The target was a Leptospira acetyltransferase (GNAT) domain protein.

Target sequence: MELPSYKDYFLKPISETNLELFQCDSELESYFKLDAQDSESELISKNYFLHCNGIEEPLVGFCLSNSAINTVLEFRQIIPHNTQYKAYPAVLIGRFATHSKYQGNGFGKIVLGLLKSWFITNNKTGCRFLIVDARKEAVNFYKNSGFEDYPEQPPDSNNILMYFDLKDFQLEVRKRIPEN

Starting nanobody, numbered sequentially rather than by an antibody scheme: EVQLQASGGGLVQAGGSLRLSCAASGRTYNTDAAAWFRQAPGKEREFVTAINTAVGSTSYTDSVKGRFTISRDNAKNTVYLEMNSLKPEDTAVYYCATQLYTLNPDEDNPSDYNYWGQGTQVTVSS

Co-folded model of the target and the binder:
């Protein structure tokens, strides 16, 4: 299956991306340039970059892994079940960086939109949530894309665990007006 | 769920200007594009212009290029259409619409828009 695209924006795997053209926060840049291939070879992550027709540089780099998120009372109110699930399947956005030259242009939001669409129609496995362990400076970015704070944060964490309910998005997509 | 409220229409003489507004409320974080369509009596609804609300890129149908400008104010969840040098053939009901994130949306196809405003009448007299 092909990677998702939106208008002039498309994803490429890291193996097809010229990383010499990618610059971002030093820790995240080091991950993509030095660690990401090993992470993929060990089946820990998959790494992708957003590209746009007419722009040579990769715009946004991100890392995805299968994960799970523990149930909380908030999830019990929205997920119909009569079983005792302790955790729900999720996709973790492990790293997420916009090219330093292109920050503030909305490209990160394009990626999040592609991920929402991608994981409601094209999964090999079950996935109820997108999740991210957001740095404090990125929390508003994720909130503006519909992510919410997980209510039971790990103690002593500098990051905020956040989630997006893919079922909620799927239901909204399915509400398209039927023909007469 | 997204609700759209279109406003700003009216009667104007040829060569005049109008500014339309489209205010969005509800779950706007799942939408990626906003557009204006128009429909004259007895004709099909046609694409006028669109803007991506995340990146700000725009597109226009040829007949309005250079005369119409679409813009956005993301803090207010509002999209504007500034119409200058209006012509009688611009007379129509103007509808704003938004798209949800989808894998391959057509920006100029009304069937790919999920939410629609009720429309505002623009009448350009000669």
């Amino acid at each position: 299956m092909e990677l998702p695209s939106y208008k002039d924006y498309f994803l490429k795997p890291i193996s097809e991306t010229n990383l010499e053209l990618f610059q971002c926060d030093s820790e995240l840049e080091s991950y993509f340039k030095l660690d990401a291939q090993d992470s993929e070879s060990e089946l820990i992550s998959k790494n992708y970059f957003l590209h746009c027709n007419g722009i040579e540089e990769p715009l946004v780099g991100f890392c995805l892994s299968n994960s799970a998120i523990n149930t909380v009372l908030e999830f019990r109110q929205i997920i119909p079940h009569n079983t005792q699930y302790k955790a729900y399947p999720a996709v973790l956005i492990g790293r997420f960086a916009t090219h330093s030259k292109y920050q503030g242009n909305g490209f990160g939001k394009i990626v999040l939109g592609l991920l929402k669409s991608w994981f409601i129609t094209n999964n090999k496995t079950g996935c109820r949530f997108l999740i991210v362990d957001a740095r404090k400076e990125a929390v508003n970015f994720y909130k503006n894309s519909g992510f919410e704070d997980y209510p039971e944060q790990p103690p002593d964490s500098n990051n905020i665990l956040m989630y997006f309910d893919l079922k909620d998005f799927q239901l909204e997509v399915r509400k398209r007006i039927p023909e007469n | 769920e997204v609700q759209l409220q279109a406003s700003g229409g009216g009667l104007v003489q040829a060569g005049g200007s109008l500014r339309l507004s489209c205010a969005a409320s509800g779950r706007t974080y799942n939408t990626d594009a906003a557009a204006w369509f128009r429909q004259a009596p007895g004709k099909e609804r046609e694409f006028v212009t669109a803007i991506n609300t995340a990146v700000g890129s725009t597109s226009y149908t040829d007949s309005v290029k250079g005369r119409f400008t679409i813009s956005r104010d993301n803090a207010k969840n509002t999209v504007y259409l500034e119409m200058n040098s209006l012509k009688p053939e611009d007379t129509a009901v103007y509808y704003c619409a938004t798209q949800l994130y989808t894998l391959n949306p057509d920006e100029d196809n009304p069937s790919d828009y999920n939410y629609w405003g009720q429309g505002t009448q623009v009448t350009v007299s000669s």

All structures and outcomes described here were computed, not measured.

When introduced into the binder's CDR1, Thr31→Leu impaired predicted binding, and the starting design remained the parent. The threonine had only grazed target Lys109, and the leucine variant could not be placed on the target with confidence. So slight a contact did not explain the loss, although a larger side chain without a hydroxyl may have disturbed the shape of the loop.

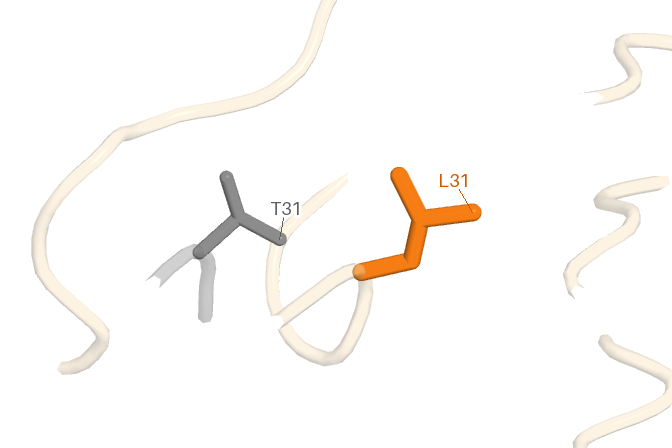
Binder Thr31→Leu is laid onto the parent's pose, with the old side chain gray and the new one orange; target residues, blue in close-ups, are too distant to be drawn. Dashes in these pictures mark polar contacts in a single prediction; a bond that most other predictions lack is treated as absent in the text.

For the Asn52→Asp variant in CDR2, the predicted strength of binding shrank, and the substitution was dropped. Binder Asn52 had formed a hydrogen bond with target Tyr6, whereas the variant gave no reliable model of the complex. Aspartate is nearly the same shape as asparagine, but it is charged and its side chain normally cannot donate a hydrogen bond. Either difference could have made it a poor neighbor for the tyrosine.

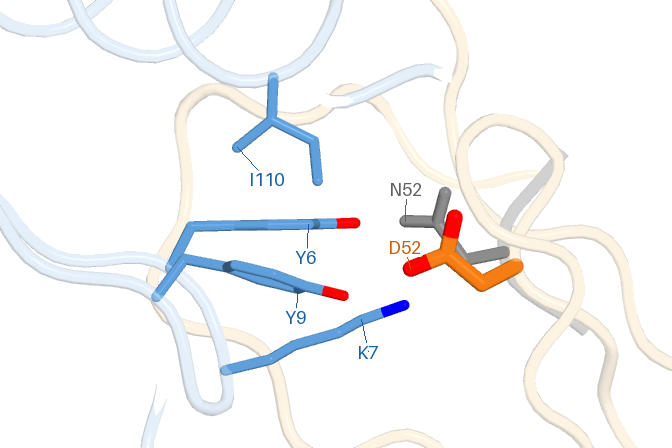
Binder Asn52→Asp is shown with target Tyr6, Lys7, Tyr9 and Ile110.

The call for Asp32→Ile in CDR1 was that predicted binding went up, and this variant became the parent. The aspartate had both rested against target Tyr6 and hydrogen-bonded to it; isoleucine kept only the packing. Elsewhere, binder Tyr101 gained a hydrogen bond to the backbone of target Lys109 and lost contact with target Phe169, while binder Tyr115 settled against target Glu172. Taking a carboxylate out of water is costly, and a nonpolar side chain probably suited the aromatic surface well enough to outweigh the lost bond.

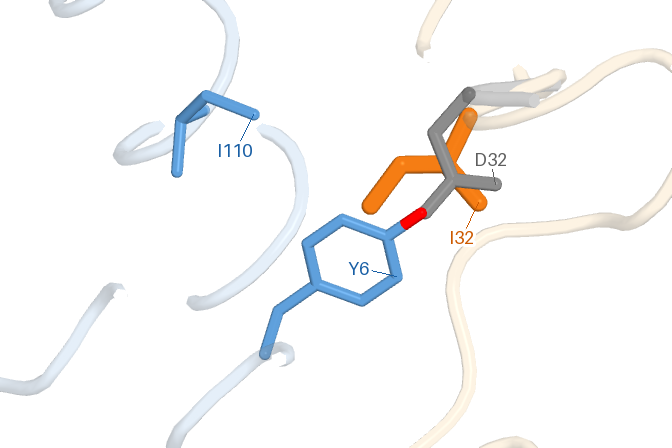
Binder Asp32→Ile is shown beside target Tyr6 and Ile110.

When introduced into CDR3, Tyr115→Phe had no appreciable effect on modelled binding, so the parent was kept. The tyrosine had packed against target Glu172 and hydrogen-bonded to it, while phenylalanine scarcely reached it. Binder Asn30 also lost its hydrogen bond to that glutamate, but the backbone of binder Glu1 gained one, and binder Tyr101 regained contact with target Phe169. The hydroxyl appeared dispensable, perhaps because these adjustments compensated.

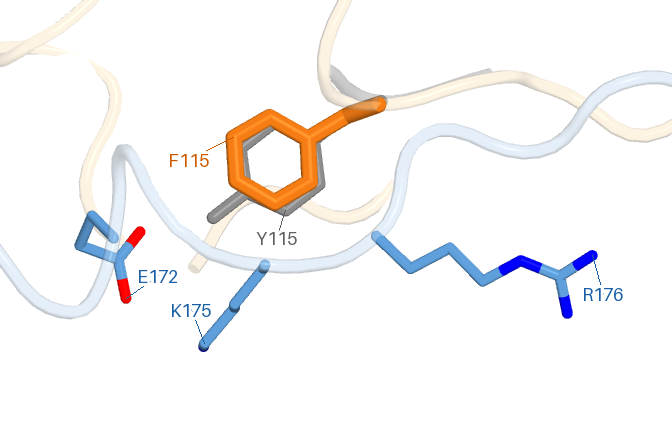
Binder Tyr115→Phe is shown with target Glu172, Lys175 and Arg176.

For the Ala54→Glu variant in CDR2, the computed strength of binding persisted, and the substitution was not adopted. Alanine had lain against target Lys109 and Ile110. Glutamate kept the lysine contact and added a salt bridge to it, but no longer packed against the isoleucine; binder Thr102 also met target Val173. Surface salt bridges often yield little because both charges were already well hydrated, which may have been the case here.

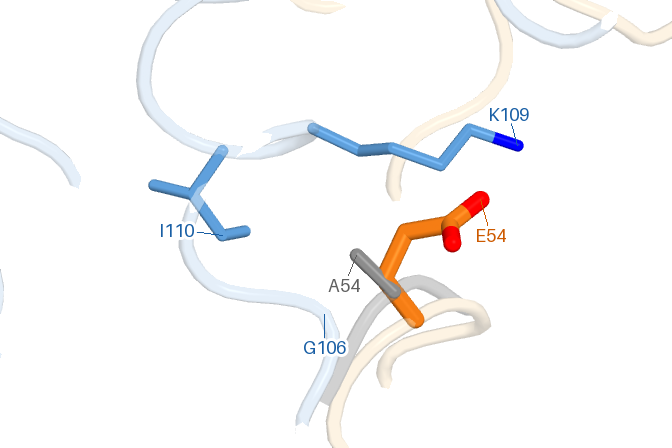
Binder Ala54→Glu is shown with target Gly106, Lys109 and Ile110.

The prediction for Leu103→Ile in CDR3 was that binding stayed flat, and the parent stood. Leucine had touched target Pro4 and Ser117, whereas its isomer, which branches closer to the backbone, made no lasting contact with the target. That packing seemed to contribute little in this parent.

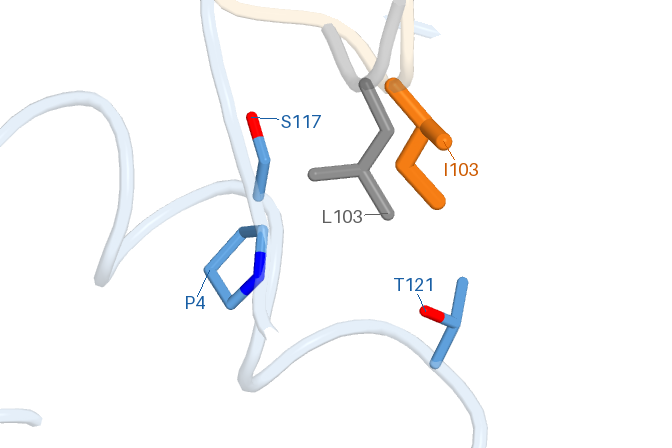
Binder Leu103→Ile is shown with target Pro4, Ser117 and Thr121.

Introduced together into the binder, Tyr29→Thr in CDR1 and Tyr101→Phe and Tyr115→Ala in CDR3 greatly improved predicted binding, and all three were carried forward. Binder Thr29 lost the tyrosine's backbone hydrogen bond to target Lys116, but still covered target Ser145 and Gly146 and also reached Asn144. Binder Ala115 gave up the hydrogen bond and packing with target Glu172.

Binder Tyr101 had hydrogen-bonded to the backbone of target Lys109. Phenylalanine lost that bond, kept the packing against target Gly113 and its own backbone hydrogen bond to target Ser117, and gained contacts with target Tyr6, Ile110 and Leu114. Removing the hydroxyl plausibly let the ring settle into a nonpolar hollow over the glycine, though the gain could not be assigned to any single substitution.

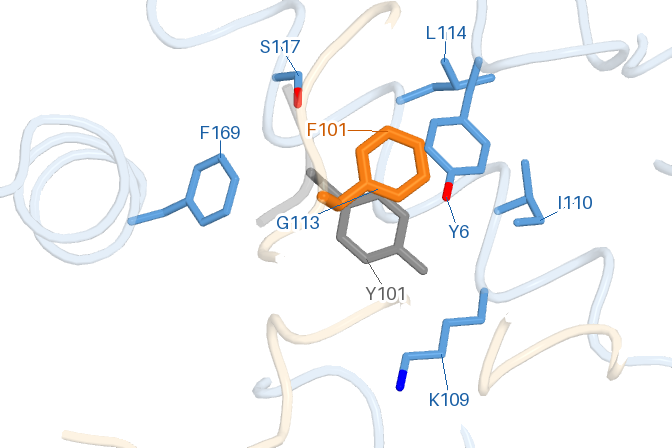
Binder Tyr101→Phe is shown among target Tyr6, Lys109, Ile110, Gly113, Leu114, Ser117 and Phe169.

For the Phe101→Asp variant, the predicted strength of binding shrank sharply, and phenylalanine was retained. Its ring had lain among target Tyr6, Ile110, Gly113 and Leu114; with aspartate, no dependable binding arrangement emerged. The site had accommodated both tyrosine and phenylalanine, so the likely problem was a short, charged side chain in a space suited to an aromatic ring.

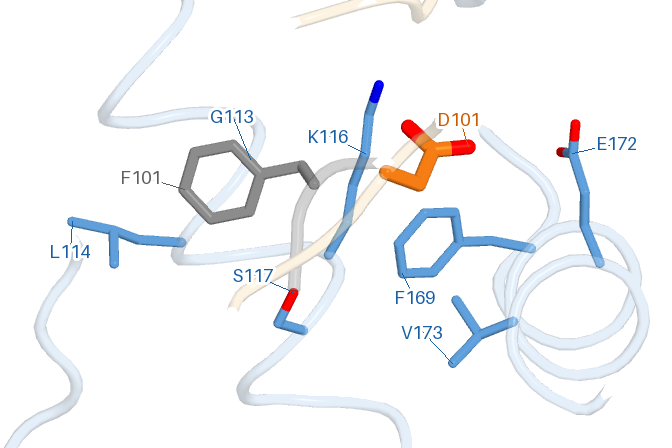
Binder Phe101→Asp is laid onto the parent's pose near target residues including Gly113, Leu114, Ser117 and Phe169.

The call for Thr29→Tyr in CDR1, with Asn104→Glu and Ala115→Tyr in CDR3, was that predicted binding rose, making this the new parent. Restored binder Tyr29 kept contact with target Ser145 and Gly146, exchanged target Asn144 for Phe164, and hydrogen-bonded to target Asp168. Restored binder Tyr115 bonded to target Glu172 and leaned on target Arg176. Binder Glu104 lost the asparagine's hydrogen bond to target Ser5 and found no steady partner. In addition, binder Ile32 and Pro105 gained contacts with target Lys109 and Lys7, respectively.

The individual contributions were again inseparable. Still, improvement with both tyrosines back suggested that their removal had not been needed for the earlier gain.

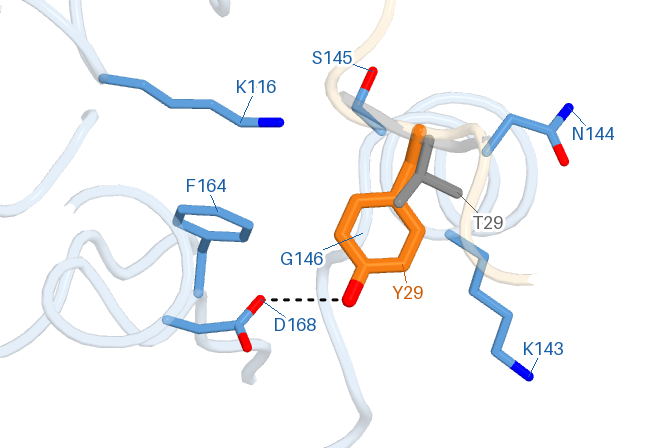
Binder Thr29→Tyr is shown with target residues including Asn144, Ser145, Gly146, Phe164 and Asp168.

When introduced into CDR3, Asp112→Ser improved predicted binding and was carried forward. The aspartate had formed a salt bridge with target Arg176 in the starting design, but had no persistent contact in this parent. Serine merely brushed target Ile177, and binder Ile32 lost its contact with target Lys109. These contacts did not account for the gain; removal of an unpaired charge near the interface was one possible cause.

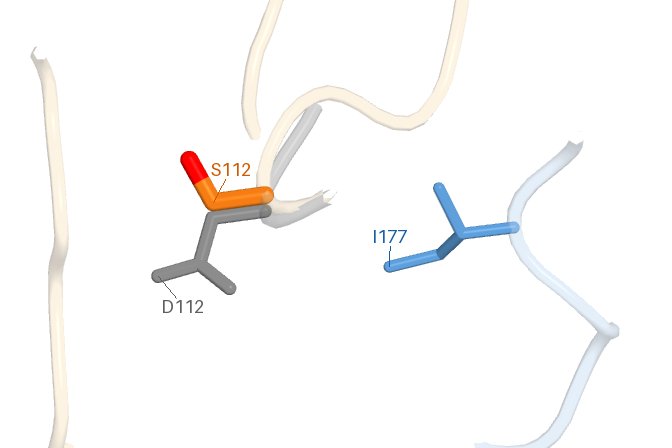
Binder Asp112→Ser is shown beside target Ile177.

For the Thr31→Leu variant, now made from the updated parent, the computed strength of binding fell steeply, and the substitution was rejected. Binder Thr31 had by then acquired a backbone hydrogen bond to target Lys109, and leucine again left the binding mode uncertain. A backbone bond requires no particular side chain, so the repeated loss pointed to an indirect role for threonine, perhaps in shaping CDR1.

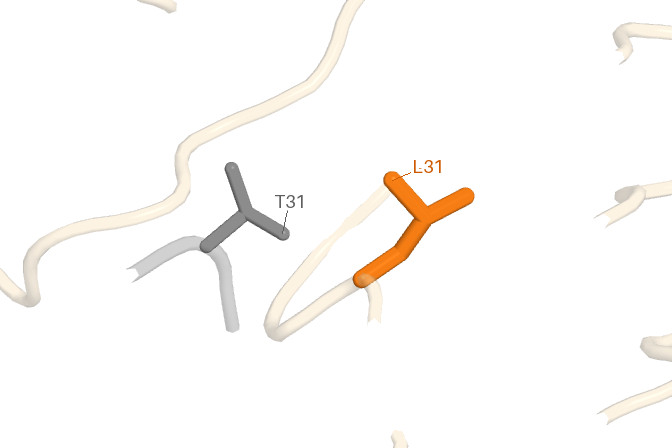
Binder Thr31→Leu is laid onto the parent's pose, with no target residue near enough to be drawn.

The prediction for Tyr29→Glu, Thr31→Glu and Ile32→Val, all in CDR1, was that binding went far down, leaving the parent in place. Binder Glu29 lay against target Asn144, Ser145 and Gly146, but lacked the tyrosine's contacts with target Phe164 and Asp168. Binder Glu31 lost the backbone bond to target Lys109 and sat near the like charge of target Glu172. Binder Val32 still touched target Tyr6 but not Ile110.

Binder Ala54 and Phe101 picked up contact with that isoleucine and binder Asn30 met target Phe164, while framework Arg45 parted from target Asn180. Charge repulsion and the loss of packing at the substituted positions were both credible causes, and the variant did not distinguish them.

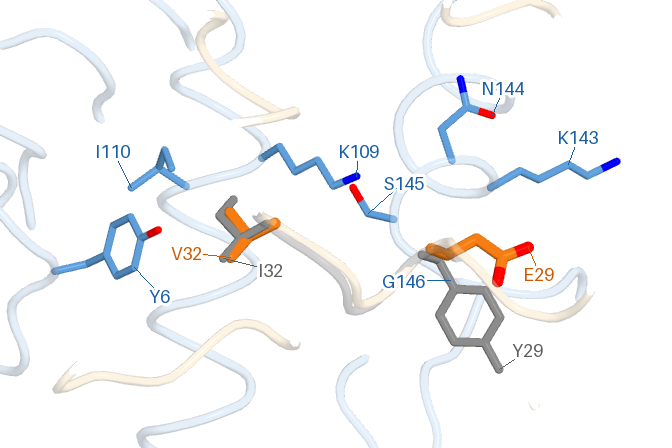
Binder Tyr29→Glu and Ile32→Val are shown with target residues including Tyr6, Ile110, Asn144, Ser145 and Gly146.

Introduced together, Asn30→Val in CDR1 and Leu103→Ile and Glu107→Tyr in CDR3 severely impaired predicted binding, and none was kept. In the parent, binder Asn30 had hydrogen-bonded to target Lys116 and Glu172 and rested on Phe169. Binder Leu103 had touched target Pro4 and Ser117, and binder Glu107 had formed a salt bridge with target Lys7. The variant yielded no trustworthy complex. Because Leu103→Ile alone had been neutral in an earlier parent, suspicion fell on the lost amide, the lost charge, or both.

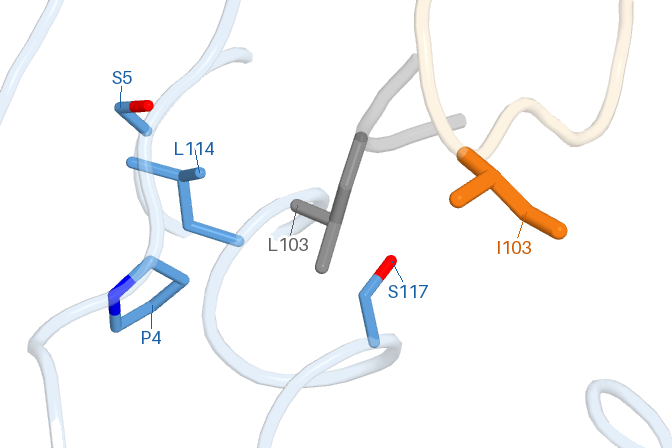
Binder Leu103→Ile is laid onto the parent's pose near target Pro4, Ser5, Leu114 and Ser117.

For the variant combining Asn52→Glu in CDR2 with Ser112→Gly and Tyr113→Phe in CDR3, the modelled strength of binding shrank greatly, and the parent was retained. Binder Asn52 had hydrogen-bonded to target Tyr6, while binder Ser112 and Tyr113 had only skimmed target Ile177. The variant could not be positioned reliably. The result echoed Asn52→Asp and was consistent with a site that disfavored negative charge, although a more flexible glycine or the missing tyrosine hydroxyl could also have unsettled CDR3.

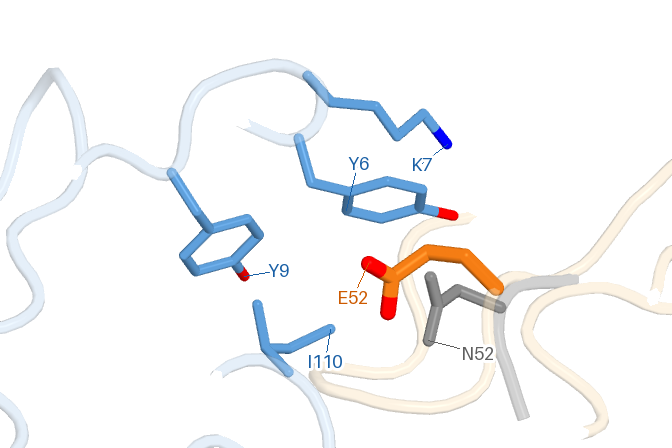
Binder Asn52→Glu is laid onto the parent's pose near target Tyr6, Lys7, Tyr9 and Ile110.

The call for Thr28→Tyr in CDR1 was that predicted binding dropped sharply, and threonine stayed. It had made only glancing contact with target Lys109, and the variant had no convincing placement on the target. The contacts offered no explanation, but a bulky ring may have altered the loop that presented binder Tyr29 and Asn30.

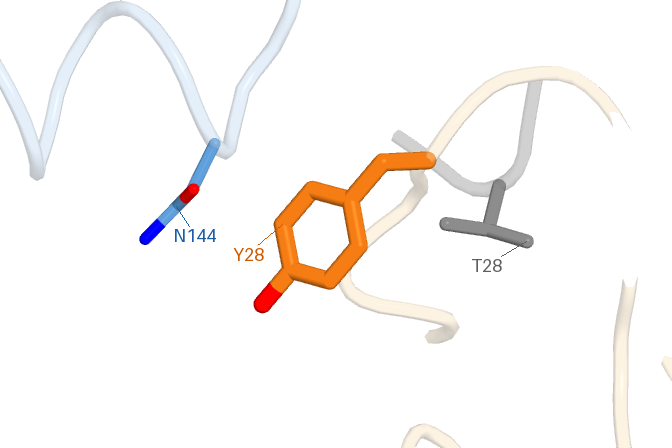
Binder Thr28→Tyr is laid onto the parent's pose near target Asn144.

The best design overall was the parent established by Asp112→Ser, which also differed from the start by Asp32→Ile, Tyr101→Phe and Asn104→Glu. Its interface was modelled with confidence, and its predicted binding was far better than that of the starting nanobody.

Final sequence: EVQLQASGGGLVQAGGSLRLSCAASGRTYNTIAAAWFRQAPGKEREFVTAINTAVGSTSYTDSVKGRFTISRDNAKNTVYLEMNSLKPEDTAVYYCATQLFTLEPDEDNPSSYNYWGQGTQVTVSS

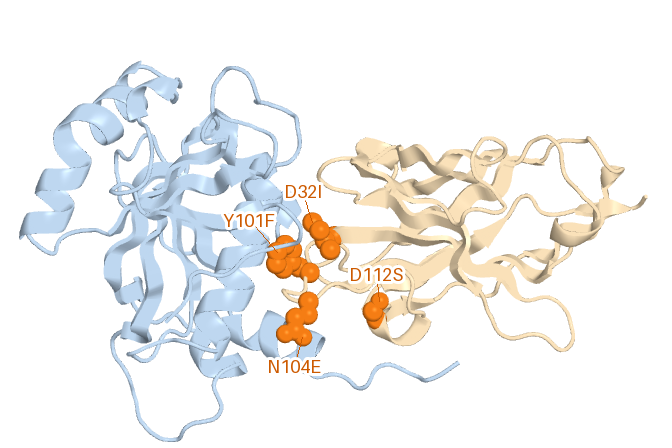
The whole final complex is shown with the target pale blue, the binder pale orange, and the side chains that differ from the start as orange spheres.

Taken together, the predictions favored nonpolar side chains against target Tyr6 and the helical surface of Ile110, Gly113 and Leu114. Isoleucine was preferred to aspartate at binder position 32. Position 101 suited an aromatic ring, with phenylalanine in the best designs, though its advantage over tyrosine was never isolated. Binder Val55 and Leu100 supplied further packing but were not varied.

Around this core, the favored design kept polar partners: binder Asn52 for target Tyr6, binder Asn30 for target Lys116 and Glu172, binder Arg27 and Tyr29 for target Asp168, and binder Glu107 for target Lys7. Of these, only Asn52 was tested alone. Serine was preferred to aspartate at binder position 112, while glutamate at 54, isoleucine at 103 and phenylalanine at 115 made little difference. The predictions argued against acidic side chains at binder positions 52 and 101, more tentatively against adding them to CDR1 near target Asp168 and Glu172, and against bulky replacements for binder Thr28 and Thr31, however little those side chains appeared to touch the target.